The surface this binder covers is a short, largely hydrophobic helix and the strands beside it, edged with charged side chains. It belongs to the target, a Roadblock/LAMTOR2 domain-containing protein from Desulfurococcus. Structures and binding changes alike are computed, not measured: they come from a model that scores predicted interfaces.

Target sequence: MATSGFEKVIIRPIDKELAYALLYDIVTLASNMKGLVVAGRGPAANEVSVIWSDRGLFGGGARVTLRIRSEVKTDDSLAMLFESDVFKARIEYRLVPVFYALHISVRASCEGGNLALCSRFLDSFVKGLEEALKKPIQPMIKPPKPAPQAAKPVEAVVKPPEAPKPAAPPAPQPPPPPRQVQPEKPAPQEKEAVDVTKLFDEVSVAMMLLNSDLVAAGEMTPPWEINNLLSKAREKKGVLSQYRMGMISVKDRDETTDLVIFVNRNGDPLGFFGKLEGNIVKGLSNDIASVEKTLTSKEVSYRIWGVKQLVVS

Starting binder, a 64-residue minibinder: HDDDRDRERRRKIEELFEQIDEMERRNGDDEDRIDAAREVLDLLERAIERMRDRERRRRFRRRD

Structure prediction before any mutation:
């Protein structure tokens, strides 16, 4: 059974009981979320039918009709079940008050169907949920009190039935060593001849990333310098030398920064492209100073990718 | 001309969605592949947003 999913924590200065009630009152919640159109109410107050428009990727894309049902689980947890003809999904919530805020742990998963479309929906839904929780929305219904026996099927959370994977112990043996990595076609190996300005494109970066291997990951907490990141890449030059070049993706928690720094096999900067404080920025290695103060003022996470193939626009 | 470029770019974006779907079927529990897919989805959303902004500006210009 194929699955995919993600986890996220939403932190809001909101009362736990208010958040719990909003998550249960799916009709009210969905009515305040961008990208969803309430198409009908279900027979129960905790059920709604919505139309999610992918915006057709291009204005005329697919529209998915979903049925969403919120279920209480415990005093501090709920689940949302999503069903459509195209995919099925689930989000589990845990609400934990931590001092002056509420931590809403979100575990979203696709349970069948078109996983790519499901993943896009779940990402959109969770982003819309986070934005909706910033509004002063009043729930219209009260969640029922969880039954004390709600735990009896809780052990079903860990289902004993396994994927039916009988047989085939790891047989395929030593995979043919030489995959496709030998000196095959004389790929463009002029490493320093790469014109990175032709990589300043989201589609090109995405295509390269799909074939990249993760080399390192970590976080940076101010104060830091871009040289701190470059040092992390240089520490991995023994690994990066096996690739065409490297990419360091950098993101902050506020999602206003999502930047890629291109580096050569030695970890030296070639240029950058991405989003910084909501604006698209790009430049060559000698332009890095123009973004350094803004970028290094943020707490960020980073990933260093080994790029196997260059993709120009 | 511009329509041909936009059509080609839309096709590449659709191809990337299909590749993500195939990658999930093939490597559904590979954490590094899941990380790559999430980053690709973020990039694709950004690319789609920029295409929509350009199309909106072209329609506005044509009305003038």
């Amino acid at each position: 059974m194929a699955t995919s999913g993600f986890e996220k924590v939403i932190i809001r200065p909101i009362d736990k009981e208010l958040a719990y009630a909003l998550l249960y009152d799916i009709v009210t919640l969905a009515s305040n979320m961008k990208g969803l159109v309430v198409a009908g109410r279900g027979p129960a107050a905790n059920e709604v039918s919505v139309i999610w428009s992918d915006r057709g990727l291009f204005g005329g894309g697919a529209r998915v009709t979903l049925r969403i049902r919120s279920e209480v689980k415990t005093d501090d947890s709920l689940a949302m079940l999503f069903e459509s003809d195209v995919f099925k999904a689930r989000i589990e919530y845990r609400l934990v008050p931590v001092f002056y805020a509420l931590h809403i742990s979100v575990r979203a998963s696709c349970e069948g169907g078109n996983l790519a479309l499901c993943s896009r929906f779940l990402d959109s839904f969770v982003k819309g949920l986070e934005e909706a929780l910033k509004k002063p929305i009043q729930p219209m219904i009260k969640p029922p009190k969880p039954a004390p026996q709600a735990a009896k099927p809780v052990e079903a959370v860990v289902k004993p039935p396994e994927a039916p994977k009988p047989a085939a112990p790891p047989a395929p043996q030593p995979p043919p060593p030489p995959r496709q990595v030998q000196p095959e076609k004389p790929a463009p190996q002029e490493k320093e001849a790469v014109d990175v300005t032709k990589l300043f494109d989201e589609v090109s970066v995405a295509m390269m990333l799909l074939n990249s291997d993760l080399v390192a990951a970590g976080e940076m907490t101010p104060p830091w310098e871009i040289n701190n990141l470059l040092s992390k890449a240089r520490e991995k030059k023994g690994v990066l030398s096996q690739y065409r070049m490297g990419m360091i993706s950098v993101k902050d928690r506020d999602e206003t920064t999502d930047l890629v720094i291109f580096v050569n096999r030695n970890g030296d900067p070639l240029g950058f492209f991405g989003k910084l404080e909501g604006n698209i920025v790009k430049g060559l290695s000698n332009d890095i100073a123009s973004v350094e103060k803004t970028l290094t003022s943020k707490e960020v996470s980073y990933r260093i990718w080994g790029v196997k193939q260059l993709v120009v626009s | 001309h511009d329509d041909d470029r936009d059509r080609e770019r839309r096709r590449k974006i659709e191809e990337l969605f299909e590749q993500i779907d195939e990658m999930e079927r093939r490597n559904g529990d590979d954490e590094d592949r899941i990380d790559a897919a999430r980053e690709v989805l973020d990039l694709l959303e950004r690319a789609i947003e920029r295409m929509r902004d350009r199309e909106r500006r072209r329609r506005f210009r044509r009305r003038d």

The binder uses two helices. On the first, K12, I13 and L16 lie against target V203, A206 and M207. On the second, V40 and L43 cover the same target helix, while D35, D42, R46 and R50 form salt bridges nearby. Every replacement is in the binder, and each mutant is compared with the baseline, the best design so far.

D21Q/V40A ranks better than the start. D21 has no steady partner, whereas Q21 hydrogen-bonds to the backbone of target M33 and L36. A40 touches target A206 and L210 just as valine does, but with less bulk. The pose shifts, bringing binder F17 onto target V37. The smaller residue may let the binder settle differently, though the two effects cannot be separated. Both replacements enter the baseline.

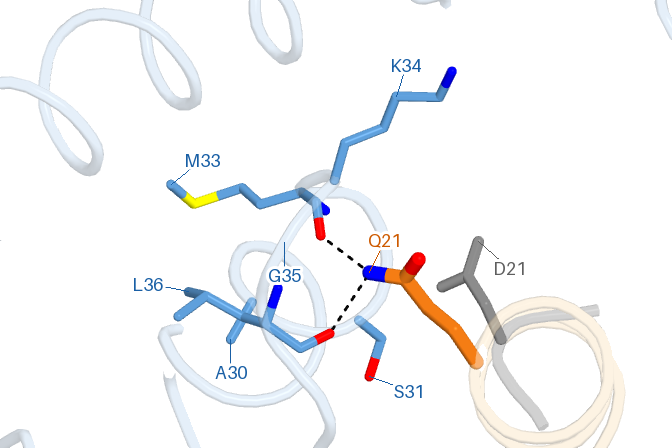
D21Q near target M33 and L36, with the old binder laid onto the new pose; old side chains are gray, new ones orange and target residues blue. Throughout, dashed lines are the polar contacts of just the one model drawn; the text goes by what most predictions agree on, which may be fewer bonds.

A36Q/L43W/E55A is superior by the score. A36 simply rests on target W305; Q36 keeps that contact and hydrogen-bonds to the backbone of target L209 and S212. W43 retains leucine's partners, target E202, V205 and A206, and its broad ring extends to L209, L259, V260, F273 and G274. A55 only grazes target F58. Better filling of a hydrophobic pocket and new backbone bonds are both plausible causes, and all three replacements are carried forward.

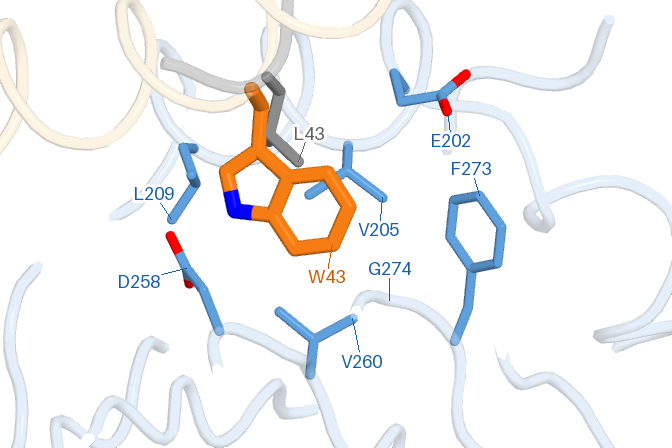
L43W among target E202, V205, L209, V260, F273 and G274.

R10L/R38F ranks worse. Binder R10 lies against target F58, but L10 has no steady contact. F38 gains packing on target R63, yet the pose moves, and binder I13 and E14 leave target F58 while F17 leaves target V37. Loosening the first helix probably outweighs the new contact.

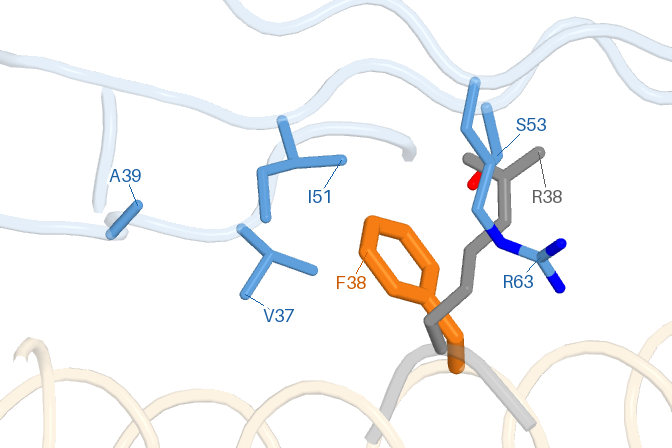
R38F with target V37, A39, I51, S53 and R63.

M23R/E24G ranks better. R23 packs on target L210 as methionine does, and adds a hydrogen bond to its backbone. G24 gives up glutamate's contact with target V38 for a backbone-to-backbone hydrogen bond with target G40. In the shifted pose, binder R25 bonds through the backbone to target R41, and F17 takes over target F58. Having no side chain may let position 24 approach more closely. The pair joins the baseline.

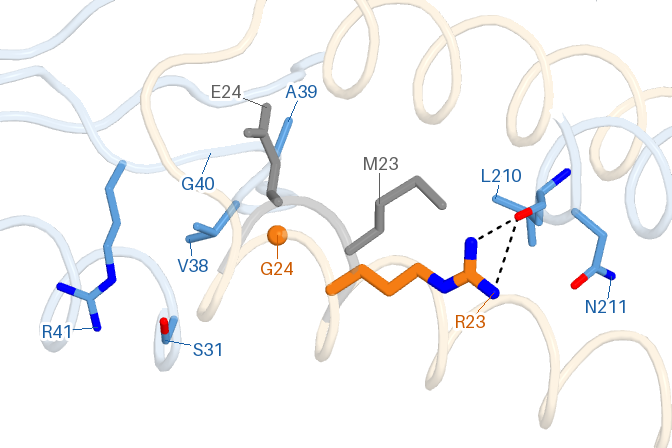
M23R and E24G with target V38, G40, R41, L210 and N211.

A37Y/D42Y is inferior by the score. Y37 reaches target L210, but Y42 forfeits aspartate's salt bridges to target R63 and K251 and makes only glancing contacts. The bond between binder G24 and target G40 also goes. An acid seems better suited to a spot between two basic residues, even with target D258 close by.

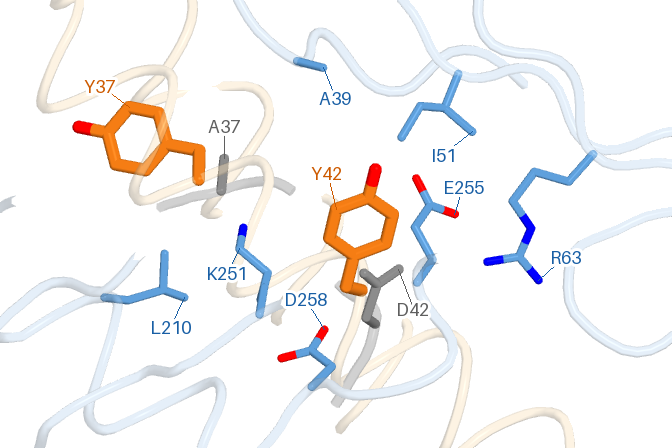
A37Y and D42Y with target A39, I51, R63, L210, K251 and D258.

L16W/D32W/R38D ranks worse. Both tryptophans enlarge their footprints, W16 adding target V203 and W32 adding target D213 and W305. D38 forms a salt bridge with target R63 but lacks arginine's hydrogen bond to target T65. Elsewhere, binder R9 loses its bridge to target E202. The new contacts look attractive, so the result is hard to assign; added bulk may disturb the existing fit.

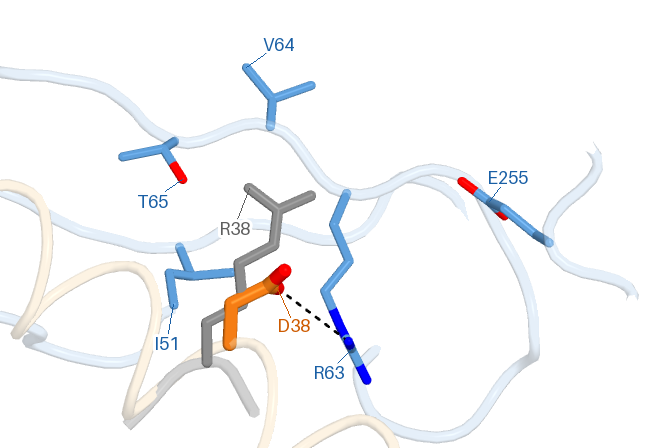
R38D beside target I51, R63 and T65.

K12F/I34Y/R46M also ranks worse. F12 finds target Y100 and M207, but Y34 loses isoleucine's packing on target A39 and S49. M46 stays against target D258 without the salt bridge. The pose shifts, taking binder R9 off target E202 and V203, and F17 off target V37. These scattered losses are a likely cause.

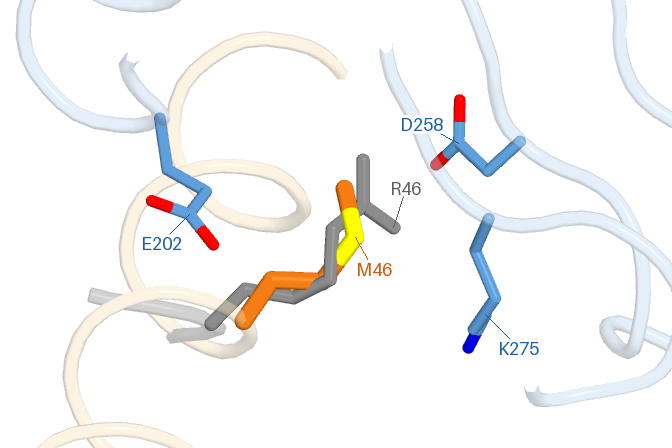
R46M near target E202, D258 and K275.

I34V/R46F ranks about the same, so the baseline stays. V34 keeps target A39 but not S49. F46 trades the salt bridge with target D258 for packing on target E202, G274, K275 and I280, and removes a positive charge from beside K275. That bridge thus appears dispensable, at least when other contacts take its place.

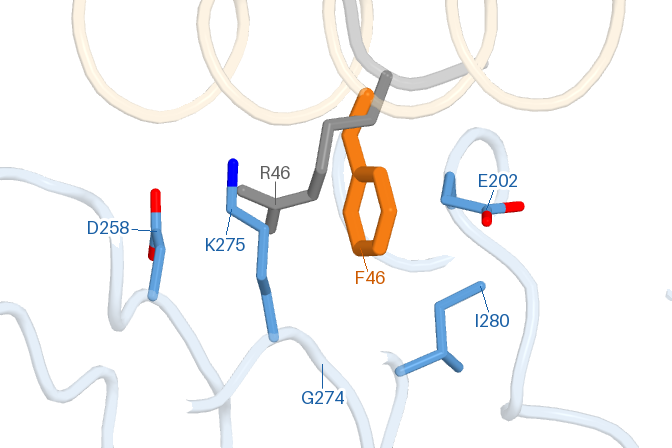
R46F with target E202, D258, G274, K275 and I280.

I13F/D32E/E45I is inferior by the score. F13 and E32 keep their predecessors' partners, target V203 and L214. The larger change is at E45, which forms a salt bridge with target R63 and hydrogen-bonds to the backbone of target G59 and G60. I45 packs on target L57 and R63 but can make none of those bonds. Binder R9 also loses its bridges to target D201 and E202, so the cost may come from both sites.

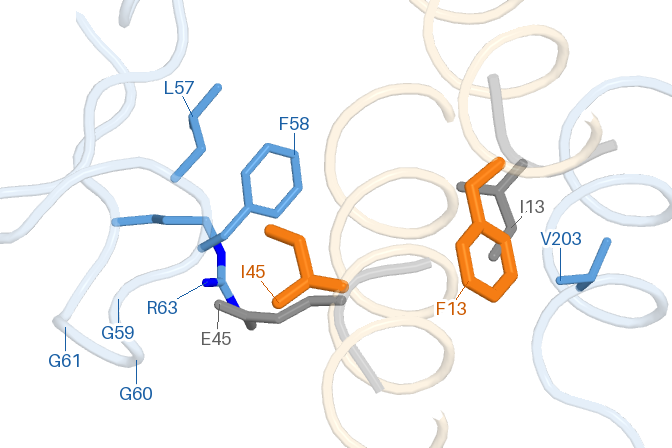
I13F and E45I with target L57, G59, G60, R63 and V203.

A40F/E45M ranks far worse. F40 puts a large ring against target A206 and L210, where alanine rests on L210. M45 abandons glutamate's polar network and touches target H103 instead. The pose moves, and binder F17 leaves target V37 and L57. Together with the earlier V40A mutant, this suggests little spare room at position 40, although losing E45 could account for much of the drop.

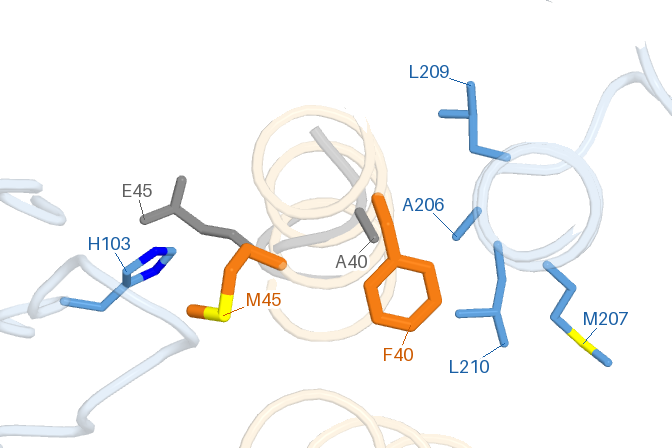
A40F and E45M with target H103, A206 and L210, the old binder laid onto the new pose.

R38N/W43V/R50Q ranks worse. N38 still hydrogen-bonds to target T65 but lets go of R63, and Q50 reduces a salt bridge with target E202 to a hydrogen bond. V43 touches target E202, V205 and A206 but falls short of L259, V260, F273 and G274. Vacating that pocket is a likely cost, though not one this mutant isolates.

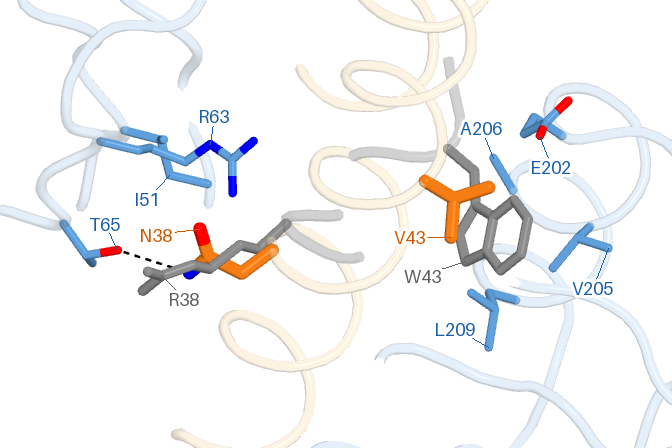
R38N and W43V with target I51, R63, T65, E202, V205 and A206.

E39R/L41V is level with the baseline by the score and is not kept. R39 maintains the hydrogen bond to target S249 and adds one to S301, but swaps a salt bridge with target R303 for like-charge proximity to R303 and K251. V41 keeps target I51 while losing V37 and F58. The contacts do not readily explain why so little is lost.

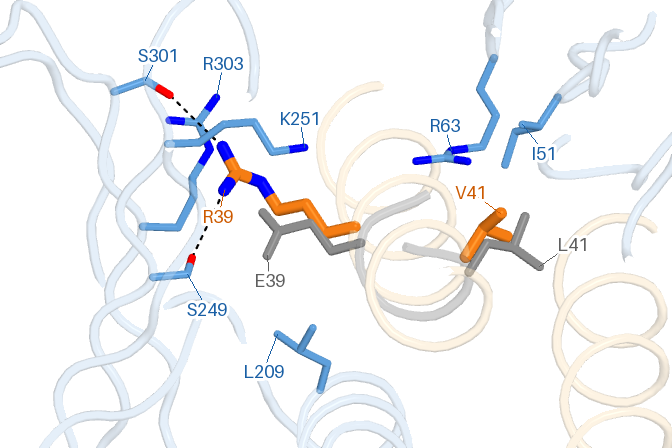
E39R and L41V with target I51, S249, K251, S301 and R303.

R38F/A47F is far inferior by the score. F38 now lies against target L36, V37, I51, W52 and S53, giving up arginine's hydrogen bonds to target R63 and T65. F47 presses on target E202 and V203, which alanine only brushes, and binder R9 loses both those partners. The rings may win their packing by displacing more useful interactions.

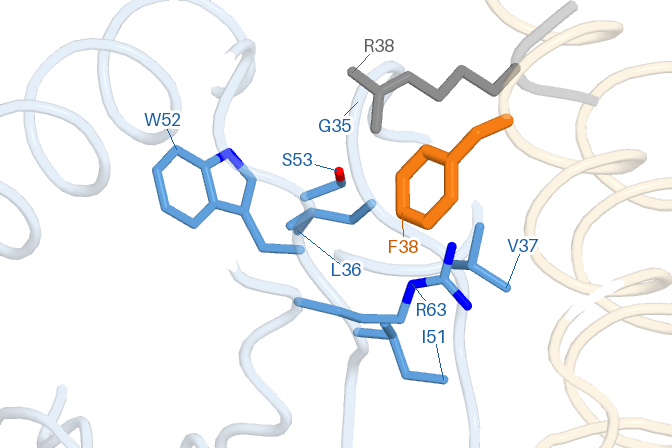
R38F with target L36, V37, I51, W52, S53 and R63.

Q36R/R38N ranks worse. R36 preserves glutamine's packing and its bond to the backbone of target S212, but not the bond to target L209. N38 keeps hydrogen bonds to target R63 and T65, while its packing moves from R63 to I51. These changes are modest, so losses around the binder's loop may contribute: G24 parts from target G40, and D29 from target G42 and P43.

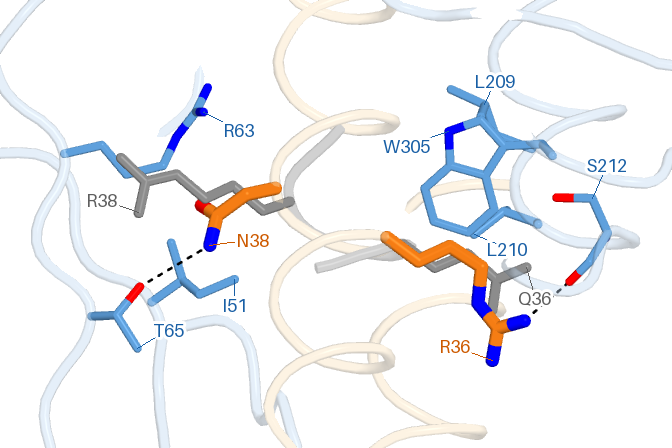
Q36R and R38N with target I51, R63, T65, L209, S212 and W305.

F17Y/R25M/R52K ranks about the same, leaving the baseline in place. Y17 holds target V37 and L57 but not F58, and K52 loses arginine's bond to the backbone of target F58. M25 keeps the backbone bond to target R41 and extends its packing from target V38 to V27 and S31. Gains and losses seem to cancel. The bond between binder G24 and target G40 is lost here too, so its absence alone need not lower the rank.

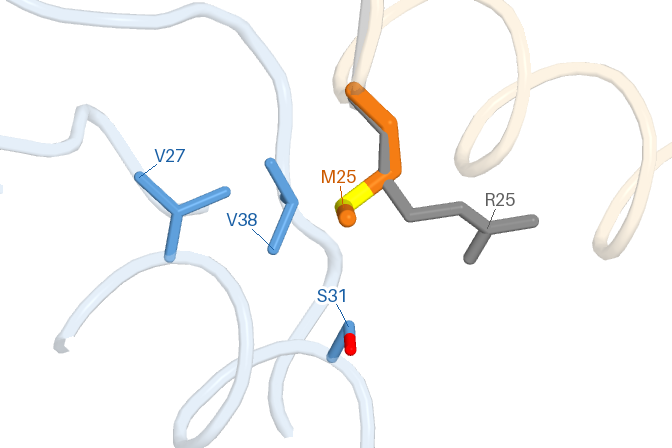
R25M against target V27, S31 and V38.

D35M/E39P ranks far worse. Both acids form salt bridges with target R303. M35 merely packs on it, and P39 also surrenders target S249 and W305, just skimming L209. Proline lacks the amide hydrogen that a helix needs. Since the E39R mutant holds its rank without E39's bridge, helix distortion or the loss of both acids together is the likelier explanation.

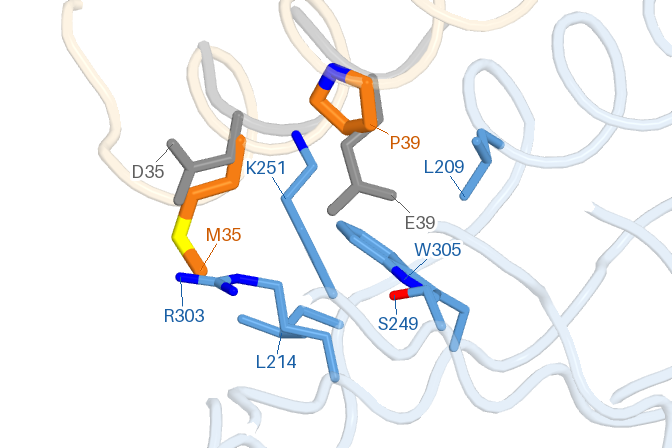
D35M and E39P with target L209, S249, K251, R303 and W305.

The best design overall is the baseline carrying D21Q/M23R/E24G/A36Q/V40A/L43W/E55A. It ranks far better than the start, and its interface is predicted with confidence.

Final binder: HDDDRDRERRRKIEELFEQIQERGRRNGDDEDRIDQAREALDWLERAIERMRDRARRRRFRRRD

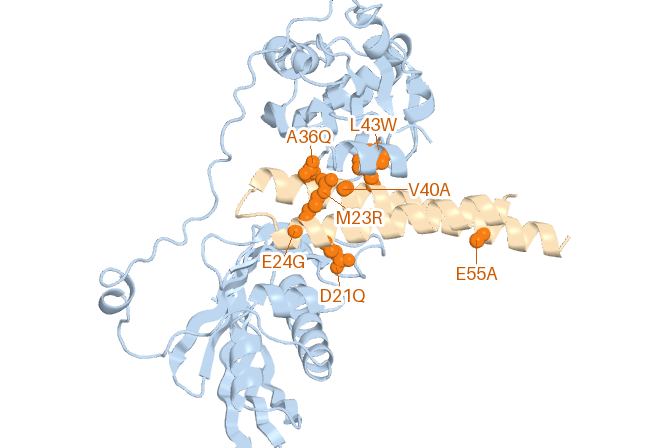
The whole final complex, with the target pale blue, the binder pale orange and the side chains that differ from the start as orange spheres.

What the predictions favor, inferred from replacements always made in groups, is a close fit around the target's helix. Binder position 43 suits a large aromatic reaching toward target V260 and F273, while position 40 suits a small residue against target L210. Glutamine at 36 and arginine at 23 can bond to the backbone at that helix's end. Glycine at 24 and the following loop meet the backbone of target G40 and R41, and an aromatic at 17 covers target V37 and L57.

Around this core, the predictions favor acids at binder positions 35, 42 and 45, facing target R303, K251 and R63, and arginines at 9 and 50, facing target E202. Arginine also seems preferable at 38, where every mutant that replaces it ranks worse. Positions 25 and 46 appear more tolerant, as does 39 toward a change of charge. The changes to avoid, by these computations, are proline within the second helix, bulky rings at 40 or 47, a small side chain at 43, and hydrophobic residues in place of the acids facing target R63.